The starting design was a 118-residue nanobody set against an IS30-family transposase, or possibly a single domain of one.

Target sequence: MNKFFDLDNRKKLQFLLSDGFSLTIIQKKLNITRSILYTELKRGLTAEEYQNRQYVKYSPVKAIVSEIKKYVGEDSWDVVKEACYEKRDL

Starting nanobody: QVQLVETGGGLVQAGGSLRLSCATSGFTFIILRAGWYRQAPGKERELVASIDIGGKTKYADSVKGRFTISRDNAKNTISLEMNSLKPDDTAVYYCNIIRILGGVEENWGQGTQVTVSS

A model of the two together, with the target as the first chain:
């Protein structure tokens, strides 16, 4: 099942957060649930940034990396980076 | 969408061998991790074996030394070689992949029955 947050939608989230939109408005603009939005914010922020609601610091790159690291071992991360660079999928 | 096709299941006597194969679609996907899970009647689905993009494997304790997972990146296939099969290995076996294409996605096969008779 394809998840909503591909790279393009992560960049759109970053843009909306930087422009100062409330989370409620962002949910409506992206047509997602609050749960989906909070999960993505946790991916793209440090724990401190998320706890302090510093949502303008959300990073699409950090979110992608955080999600990928759930599935690959530390020793395999360099292989992920090479594969993504070659395929340009990040 | 990705279609996962498992083959190689069936009926085998205890002590026998089977090789499961899972064909995945196309060269356009980066597979971060692939694995085999199984579920016996009345039990929860459990991880049998996994292999990540770097070739790192994990095995359930109950199958270590008897099962071997491998992946062939050129053919986009994930295989499970099962040796010294026991009746306790009887289950539906599911192929699972974690892939990246714009985002991270999880896909499951429909399952293949493995039955080990005593």
């Amino acid at each position: 099942m394809n998840k909503f947050f591909d790279l393009d939608n992560r960049k759109k989230l970053q843009f909306l957060l930087s422009d100062g939109f409330s989370l409620t408005i962002i949910q409506k603009k992206l047509n997602i649930t609050r749960s989906i939005l909070y999960t993505e914010l946790k991916r793209g922020l440090t724990a401190e940034e998320y706890q302090n609601r510093q949502y303008v610091k959300y990073s699409p790159v950090k979110a992608i990396v955080s999600e990928i690291k759930k599935y690959v071992g530390e020793d395999s991360w360099d292989v992920v980076k090479e594969a993504c660079y070659e395929k340009r999928d990040l | 969408q990705v279609q996962l096709v498992e083959t190689g299941g069936g009926l085998v006597q205890a002590g026998g061998s089977l090789r499961l194969s899972c064909a995945t679609s196309g060269f356009t996907f980066i597979i971060l991790r692939a694995g085999w899970y199984r579920q016996a009647p009345g039990k929860e689905r459990e991880l049998v074996a996994s292999i990540d993009i770097g070739g790192k494997t994990k095995y359930a304790d109950s199958v270590k030394g008897r099962f071997t997972i491998s992946r062939d990146n050129a053919k986009n296939t994930i295989s499970l070689e099962m040796n010294s099969l026991k009746p306790d290995d009887t289950a539906v076996y599911y192929c699972n992949i974690i892939r990246i294409l714009g985002g991270v996605e999880e896909n499951w096969g429909q399952g293949t029955q493995v039955t080990v008779s005593s």

Numbering runs sequentially along each chain, without an antibody scheme. Every structure and outcome here was predicted by computation, and nothing was measured.

The nanobody sat across a largely hydrophobic, helical surface. In CDR1, I30 lay against target A83, C84, K87 and D89, L32 against target I68, V72 and V80, and R33 against target Y71. In CDR2, D52 hydrogen-bonded to target S76 and the G73 backbone, while I53 met target V79 and V80. CDR3 reached target E67, I68, Y71 and L90 through I98, I100 and V104, and its G102 made a backbone hydrogen bond with target L7.

Each round changed the best design so far, the incumbent, and was judged against it.

## Round 1: CDR2 and CDR3

The first variant was D52→E/G103→V/V104→L/E105→Y. D52 had hydrogen-bonded to target G73 and S76, G103 had grazed target F5 and D6, V104 had rested on target E67 and Y71, and E105 had touched target N2.

The set was computed to be unfavorable, and the starting design stayed. No reliable pose emerged. All four side chains grew, so crowding is plausible, but no single change can be blamed.

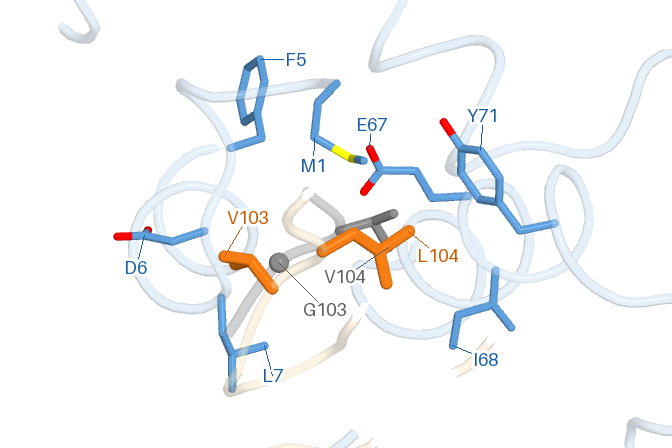
V104→L and G103→V near target F5, D6, E67 and Y71, with old side chains in gray, new ones in orange and target residues in blue. The close-ups each come from a single predicted structure, whose polar contacts are dashed; some don't hold up in repeat predictions, and the text doesn't count them.

## Round 2: Position 100

I100→L swapped one isomer for another at a residue touching target I68 and L90.

Predicted affinity increased, making this the incumbent. L100 kept target I68 and reached I64 in place of L90, while binder I30 lost target D89. Leucine branches farther from the backbone than isoleucine, which probably suited this hydrophobic patch.

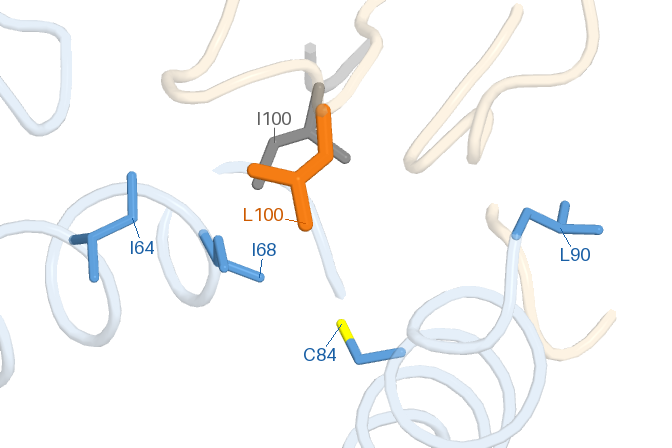
I100→L among target I64, I68, C84 and L90.

## Round 3: CDR1 and position 102

Next came L32→F/R33→V/A34→S/G102→R. L32 had touched target I68, V72 and V80, and R33 target Y71. A34 had no lasting contact, and G102 bonded to the target L7 backbone.

The combination was computed to be favorable, and all four changes were kept. F32 lay against target I68, V80 and C84, V33 still met Y71, and S34 stayed clear. R102 retained the backbone bond and added a salt bridge to target D8. Elsewhere, D52 lost its bond to target G73 but touched V72, and L100 regained target L90. The larger ring and the new charge pair could both have helped, though this round could not separate them.

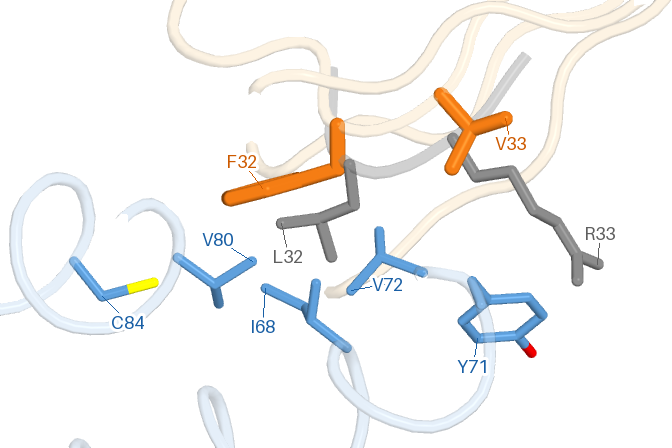
L32→F and R33→V beside target I68, Y71, V72, V80 and C84.

## Round 4: Position 52

D52→T replaced the aspartate that touched target V72 and hydrogen-bonded to S76.

Predicted affinity decreased, so D52 stayed. Threonine touched target S76 without the hydrogen bond, and binder V33 slid from target Y71 to V72. Aspartate's carboxylate seems to have had the reach and geometry to accept that bond.

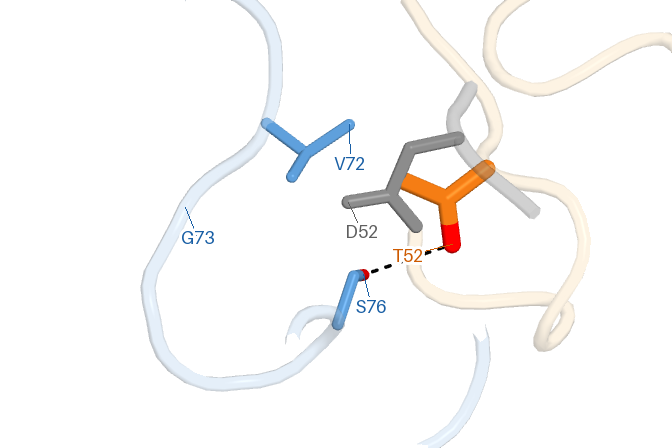
D52→T next to target V72, G73 and S76.

## Round 5: Position 101

L101→E put a charge at a position with no consistent target contact.

Predicted affinity was essentially unchanged, and the incumbent held. E101 only brushed target K87 and formed no salt bridge. The side chain probably faced mostly solvent, where its identity mattered little.

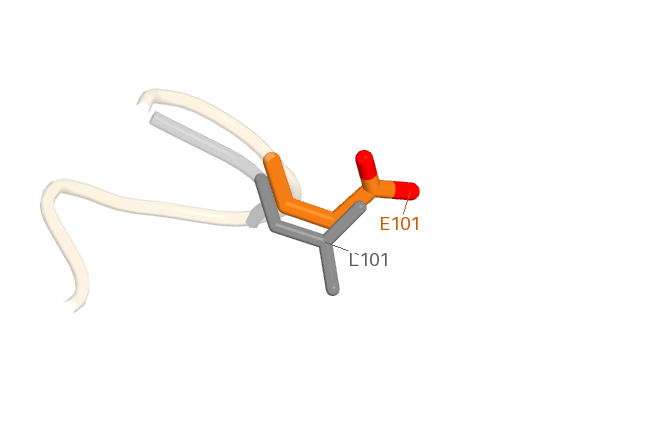
L101→E, with no target residue close enough to draw.

## Round 6: Position 105

E105→Y altered a glutamate that had no regular target partner in the incumbent.

This was computed to be unfavorable and was set aside. The tyrosine made only glancing contact with target D6, which does not explain the decline.

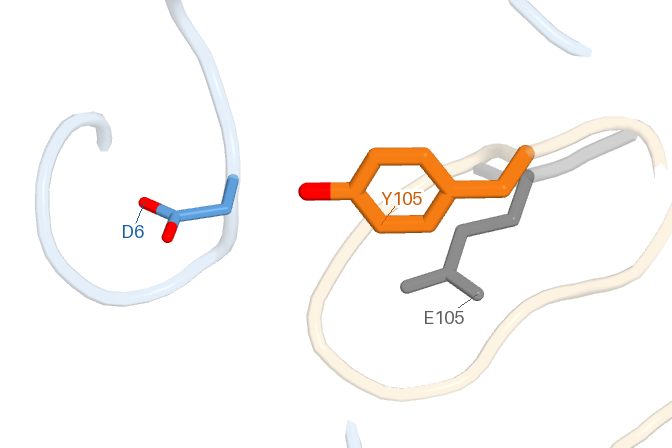
E105→Y near target D6.

## Round 7: Position 104

V104→M lengthened a side chain resting on target E67 and I68.

Predicted affinity decreased, and valine remained. M104 kept both neighbors and added target Y71, so touching more residues was not enough. Holding a long, flexible methionine in place may have cost more than the contact returned.

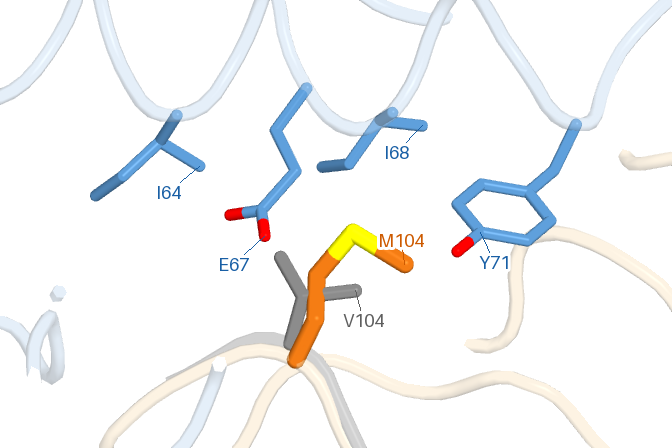
V104→M with target I64, E67, I68 and Y71.

## Round 8: Back to position 100

L100→T placed a small polar residue where leucine met target I64 and L90.

The change was computed to be strongly unfavorable and was dropped. T100 lost target I64 and merely skimmed D89 and L90, while binder V104 lost target I68. Threonine was probably too short and polar to cover the patch.

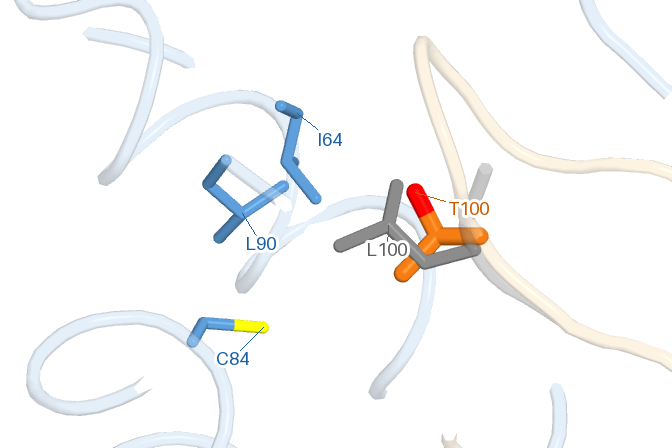
L100→T among target I64, C84 and L90.

## Round 9: Position 102

R102→F exchanged the arginine that bonded to the target L7 backbone and paired with D8.

Predicted affinity decreased, leaving R102 in place. The backbone bond survived, but the salt bridge disappeared. That suggests the positive charge contributed something of its own.

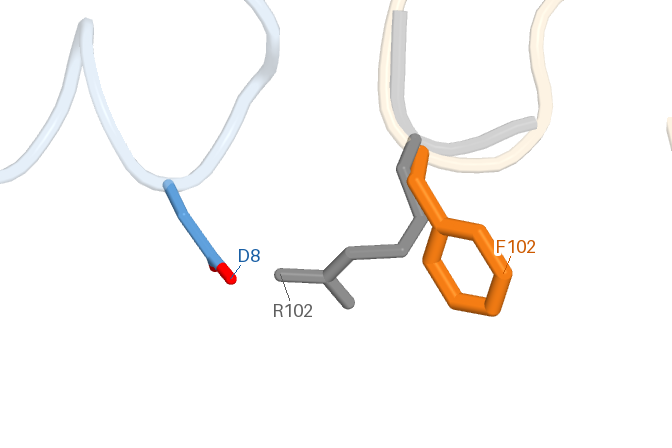
R102→F beside target D8.

## Round 10: Positions 28, 101 and 105

T28→S/L101→E/E105→Y changed three residues, none in steady contact with the target.

Together they were computed to be favorable, and the variant became the incumbent. S28 remained free, E101 brushed target K87 and L90, and Y105 brushed D6. Elsewhere, F32 gained target A83, and L100 traded target L90 for I68 and K87.

Slight reseating of the loops may explain the gain. Alone, L101→E had been neutral and E105→Y unfavorable, but T28→S was never tested separately, so either it or the combination could be responsible.

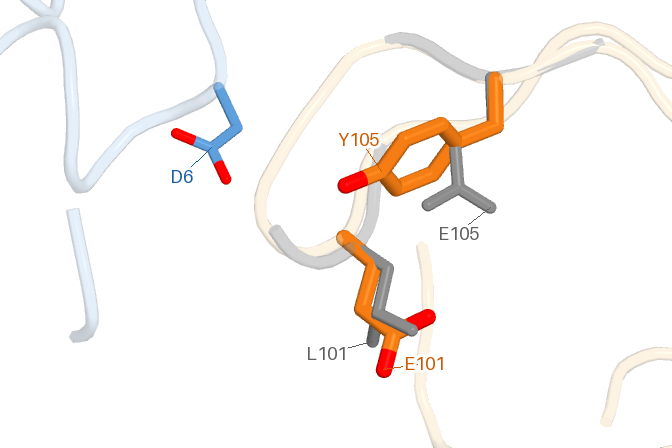
L101→E and E105→Y, with target D6 drawn.

## Round 11: All three loops

The variant was F32→L/K58→E/R102→S/V104→L. F32 had touched target I68, V80, A83 and C84, K58 had no regular partner, and V104 met target E67 and I68. R102 had engaged target L7, D8 and the D89 backbone.

Predicted affinity decreased sharply, and none of the changes was kept. L32 gave up target A83 and C84 for V72, and S102 lost the salt bridge and hydrogen bonds. L104 added target Y71, while E58 stayed clear. The losses at 32 and 102 are likely causes, in unknown proportion.

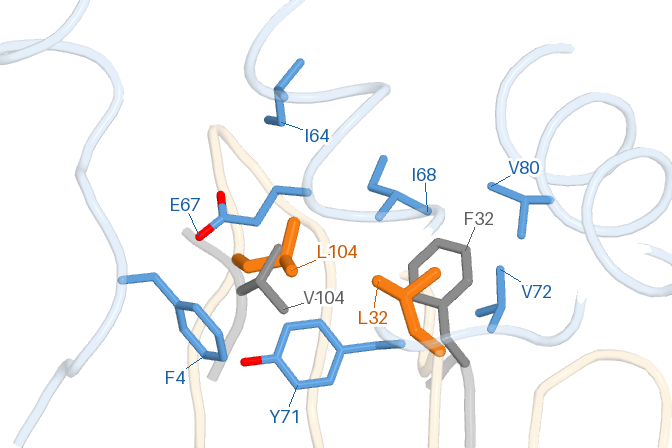
V104→L and F32→L near target E67, I68, Y71, V72 and V80.

## Round 12: Position 99

R99→Y changed a CDR3 residue with no lasting target contact.

Predicted affinity increased, giving a new incumbent. Y99 had no steady contact either, but binder S28 now hydrogen-bonded to target K87 and D89. Meanwhile L100 lost target I68, and R102 lay less closely against target L7. The effect was presumably indirect, perhaps through the arrangement of the loops.

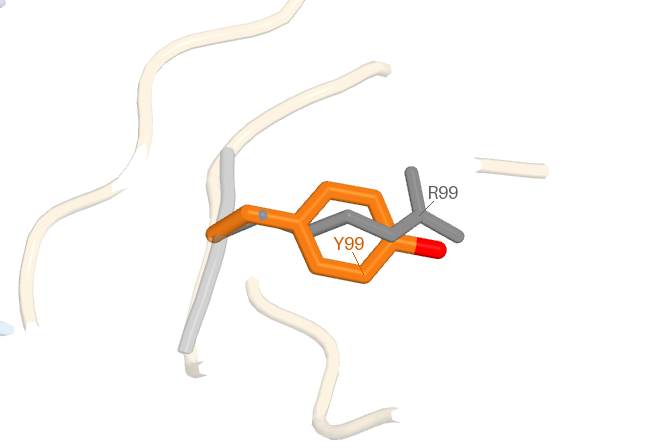
R99→Y, with no target residue within drawing range.

## Round 13: Position 103

G103→L added a side chain to a glycine that just grazed target D6.

This was computed to be highly unfavorable, and glycine stayed. L103 reached target E67, but R102 lost its backbone bond to target L7, and S28 lost hydrogen bonds to target K87 and D89. Glycine probably allowed a backbone shape or close approach that leucine could not.

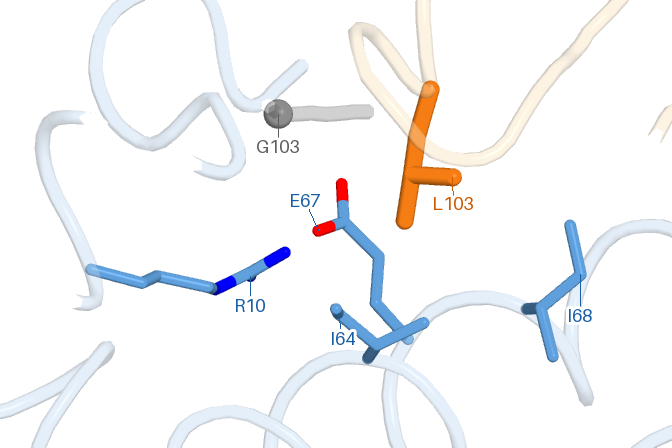
G103→L near target R10, I64, E67 and I68, with the old binder laid onto the new pose.

## Round 14: Position 32

F32→L restored the starting residue where phenylalanine contacted target I68, V80 and C84.

A large decrease in predicted affinity followed, so F32 was retained. Leucine touched target V72 instead of C84, and S28 lost bonds to target K87 and D89. This isolated change suggests that the ring filled the space between the target helices better and helped seat CDR1.

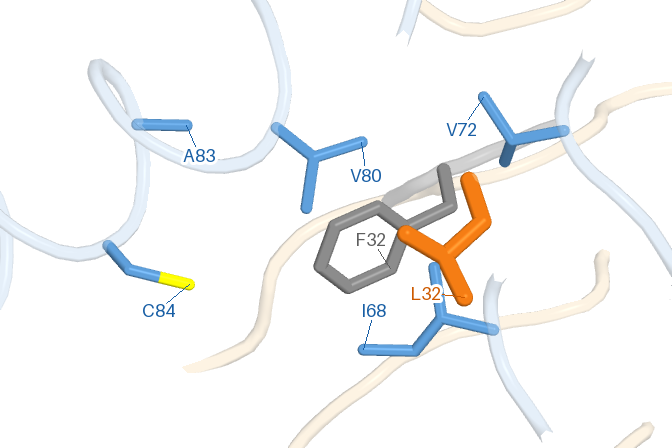
F32→L among target I68, V72, V80, A83 and C84.

## Round 15: Positions 30, 32, 53 and 105

I30→D/F32→E/I53→L/Y105→K came next. I30 had met target A83 and K87, F32 target I68, V80 and C84, and I53 target V79. Y105 had skimmed target D6.

The set was computed to be strongly unfavorable and was discarded. The pose shifted, E32 and K105 had no steady partners, and S28 lost its hydrogen bonds. L53 kept target V79, and D30 formed a salt bridge with target K87. That bridge apparently could not offset the losses, which likely included the cost of putting a charge at the hydrophobic site of residue 32.

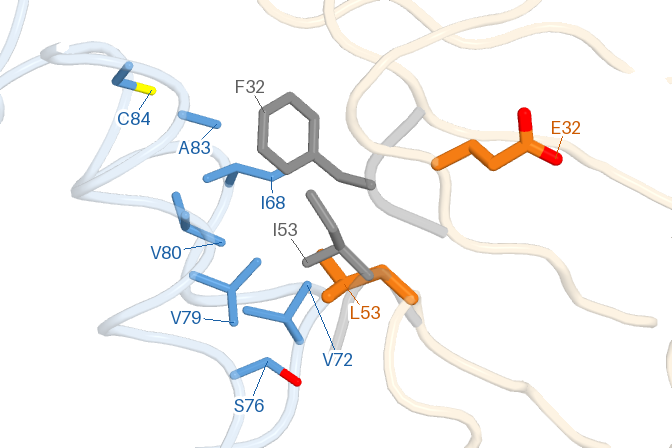
F32→E and I53→L near target I68, V79, V80 and C84.

## Round 16: Positions 30, 52 and 104

I30→L/D52→R/V104→G altered one contact residue in each loop. I30 had touched target A83 and K87, D52 target V72 and S76, and V104 target E67 and I68.

Predicted affinity decreased steeply, and the incumbent stood. The complex could not be placed reliably. A bulky, reversed charge at 52 and a missing side chain at 104 are both plausible causes.

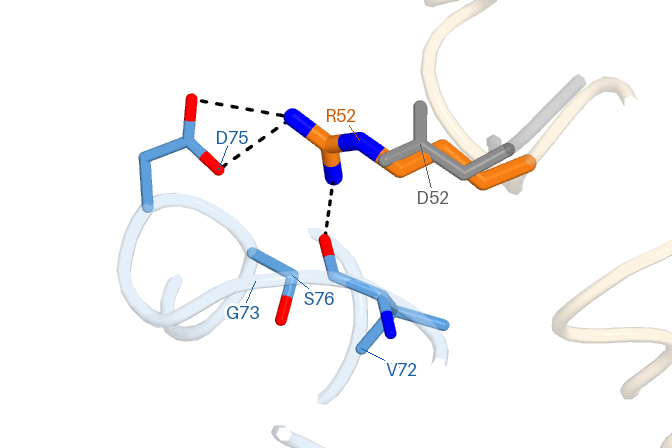
D52→R by target V72, G73, D75 and S76.

## Round 17: Positions 30, 98, 100 and 102

In I30→R/I98→D/L100→E/R102→K, the old I30 had met target A83 and K87, I98 target M1 and Y71, and L100 target I64 and K87. R102 had bonded to target L7 and D8.

These changes were computed to be very unfavorable and were not adopted. No dependable pose was found. Three hydrophobic contact residues had become charged, and burying them would probably be costly, though none was tested alone.

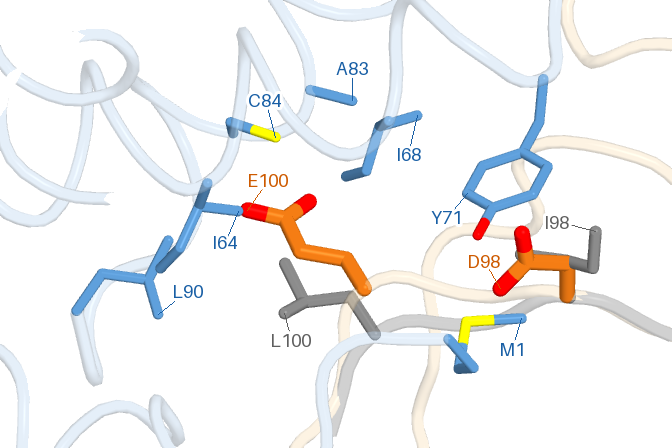
L100→E and I98→D near target M1, I64, I68 and Y71, with the variant laid onto the earlier design's pose.

## The best design and what the target favors

The best design came from round 12 and carried T28→S/L32→F/R33→V/A34→S/R99→Y/I100→L/L101→E/G102→R/E105→Y. Its predicted affinity was far higher than the starting design's, and its interface was modelled with confidence.

Final nanobody: QVQLVETGGGLVQAGGSLRLSCATSGFSFIIFVSGWYRQAPGKERELVASIDIGGKTKYADSVKGRFTISRDNAKNTISLEMNSLKPDDTAVYYCNIIYLERGVYENWGQGTQVTVSS

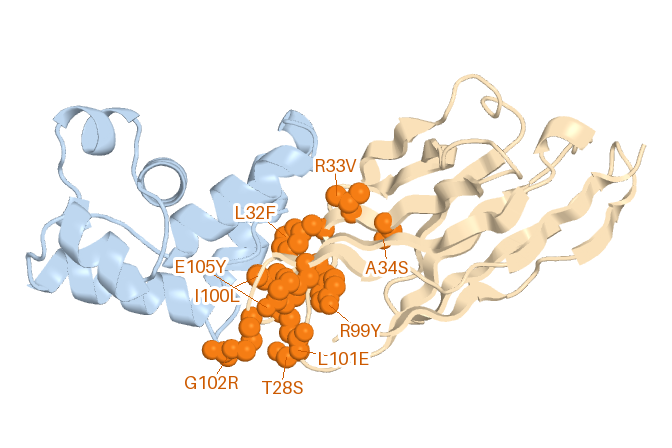
The whole final complex, with the target in pale blue, the binder in pale orange and side chains that differ from the start as orange spheres.

The predictions favor a hydrophobic center with well-fitted shapes: phenylalanine at binder position 32 against target I68, V80 and C84, leucine at 100 against target I64, and compact valine at 104 against target E67 and I68. Binder I30, V33, I53 and I98 completed this surface, though none was tested alone.

Around that center, they favor aspartate at 52 for target S76, arginine at 102 for target D8, and glycine at 103, which appeared to preserve the neighboring backbone bond to target L7. Serine at 28 supplied hydrogen bonds to target K87 and D89, and tyrosine at 99 seemed to help indirectly.

They disfavor shrinking residues 32 or 100, adding bulk at 103 or 104, and, on the evidence of combined changes, placing charges on the hydrophobic surface. An added contact or salt bridge did not reliably raise predicted affinity, especially when existing ones were lost.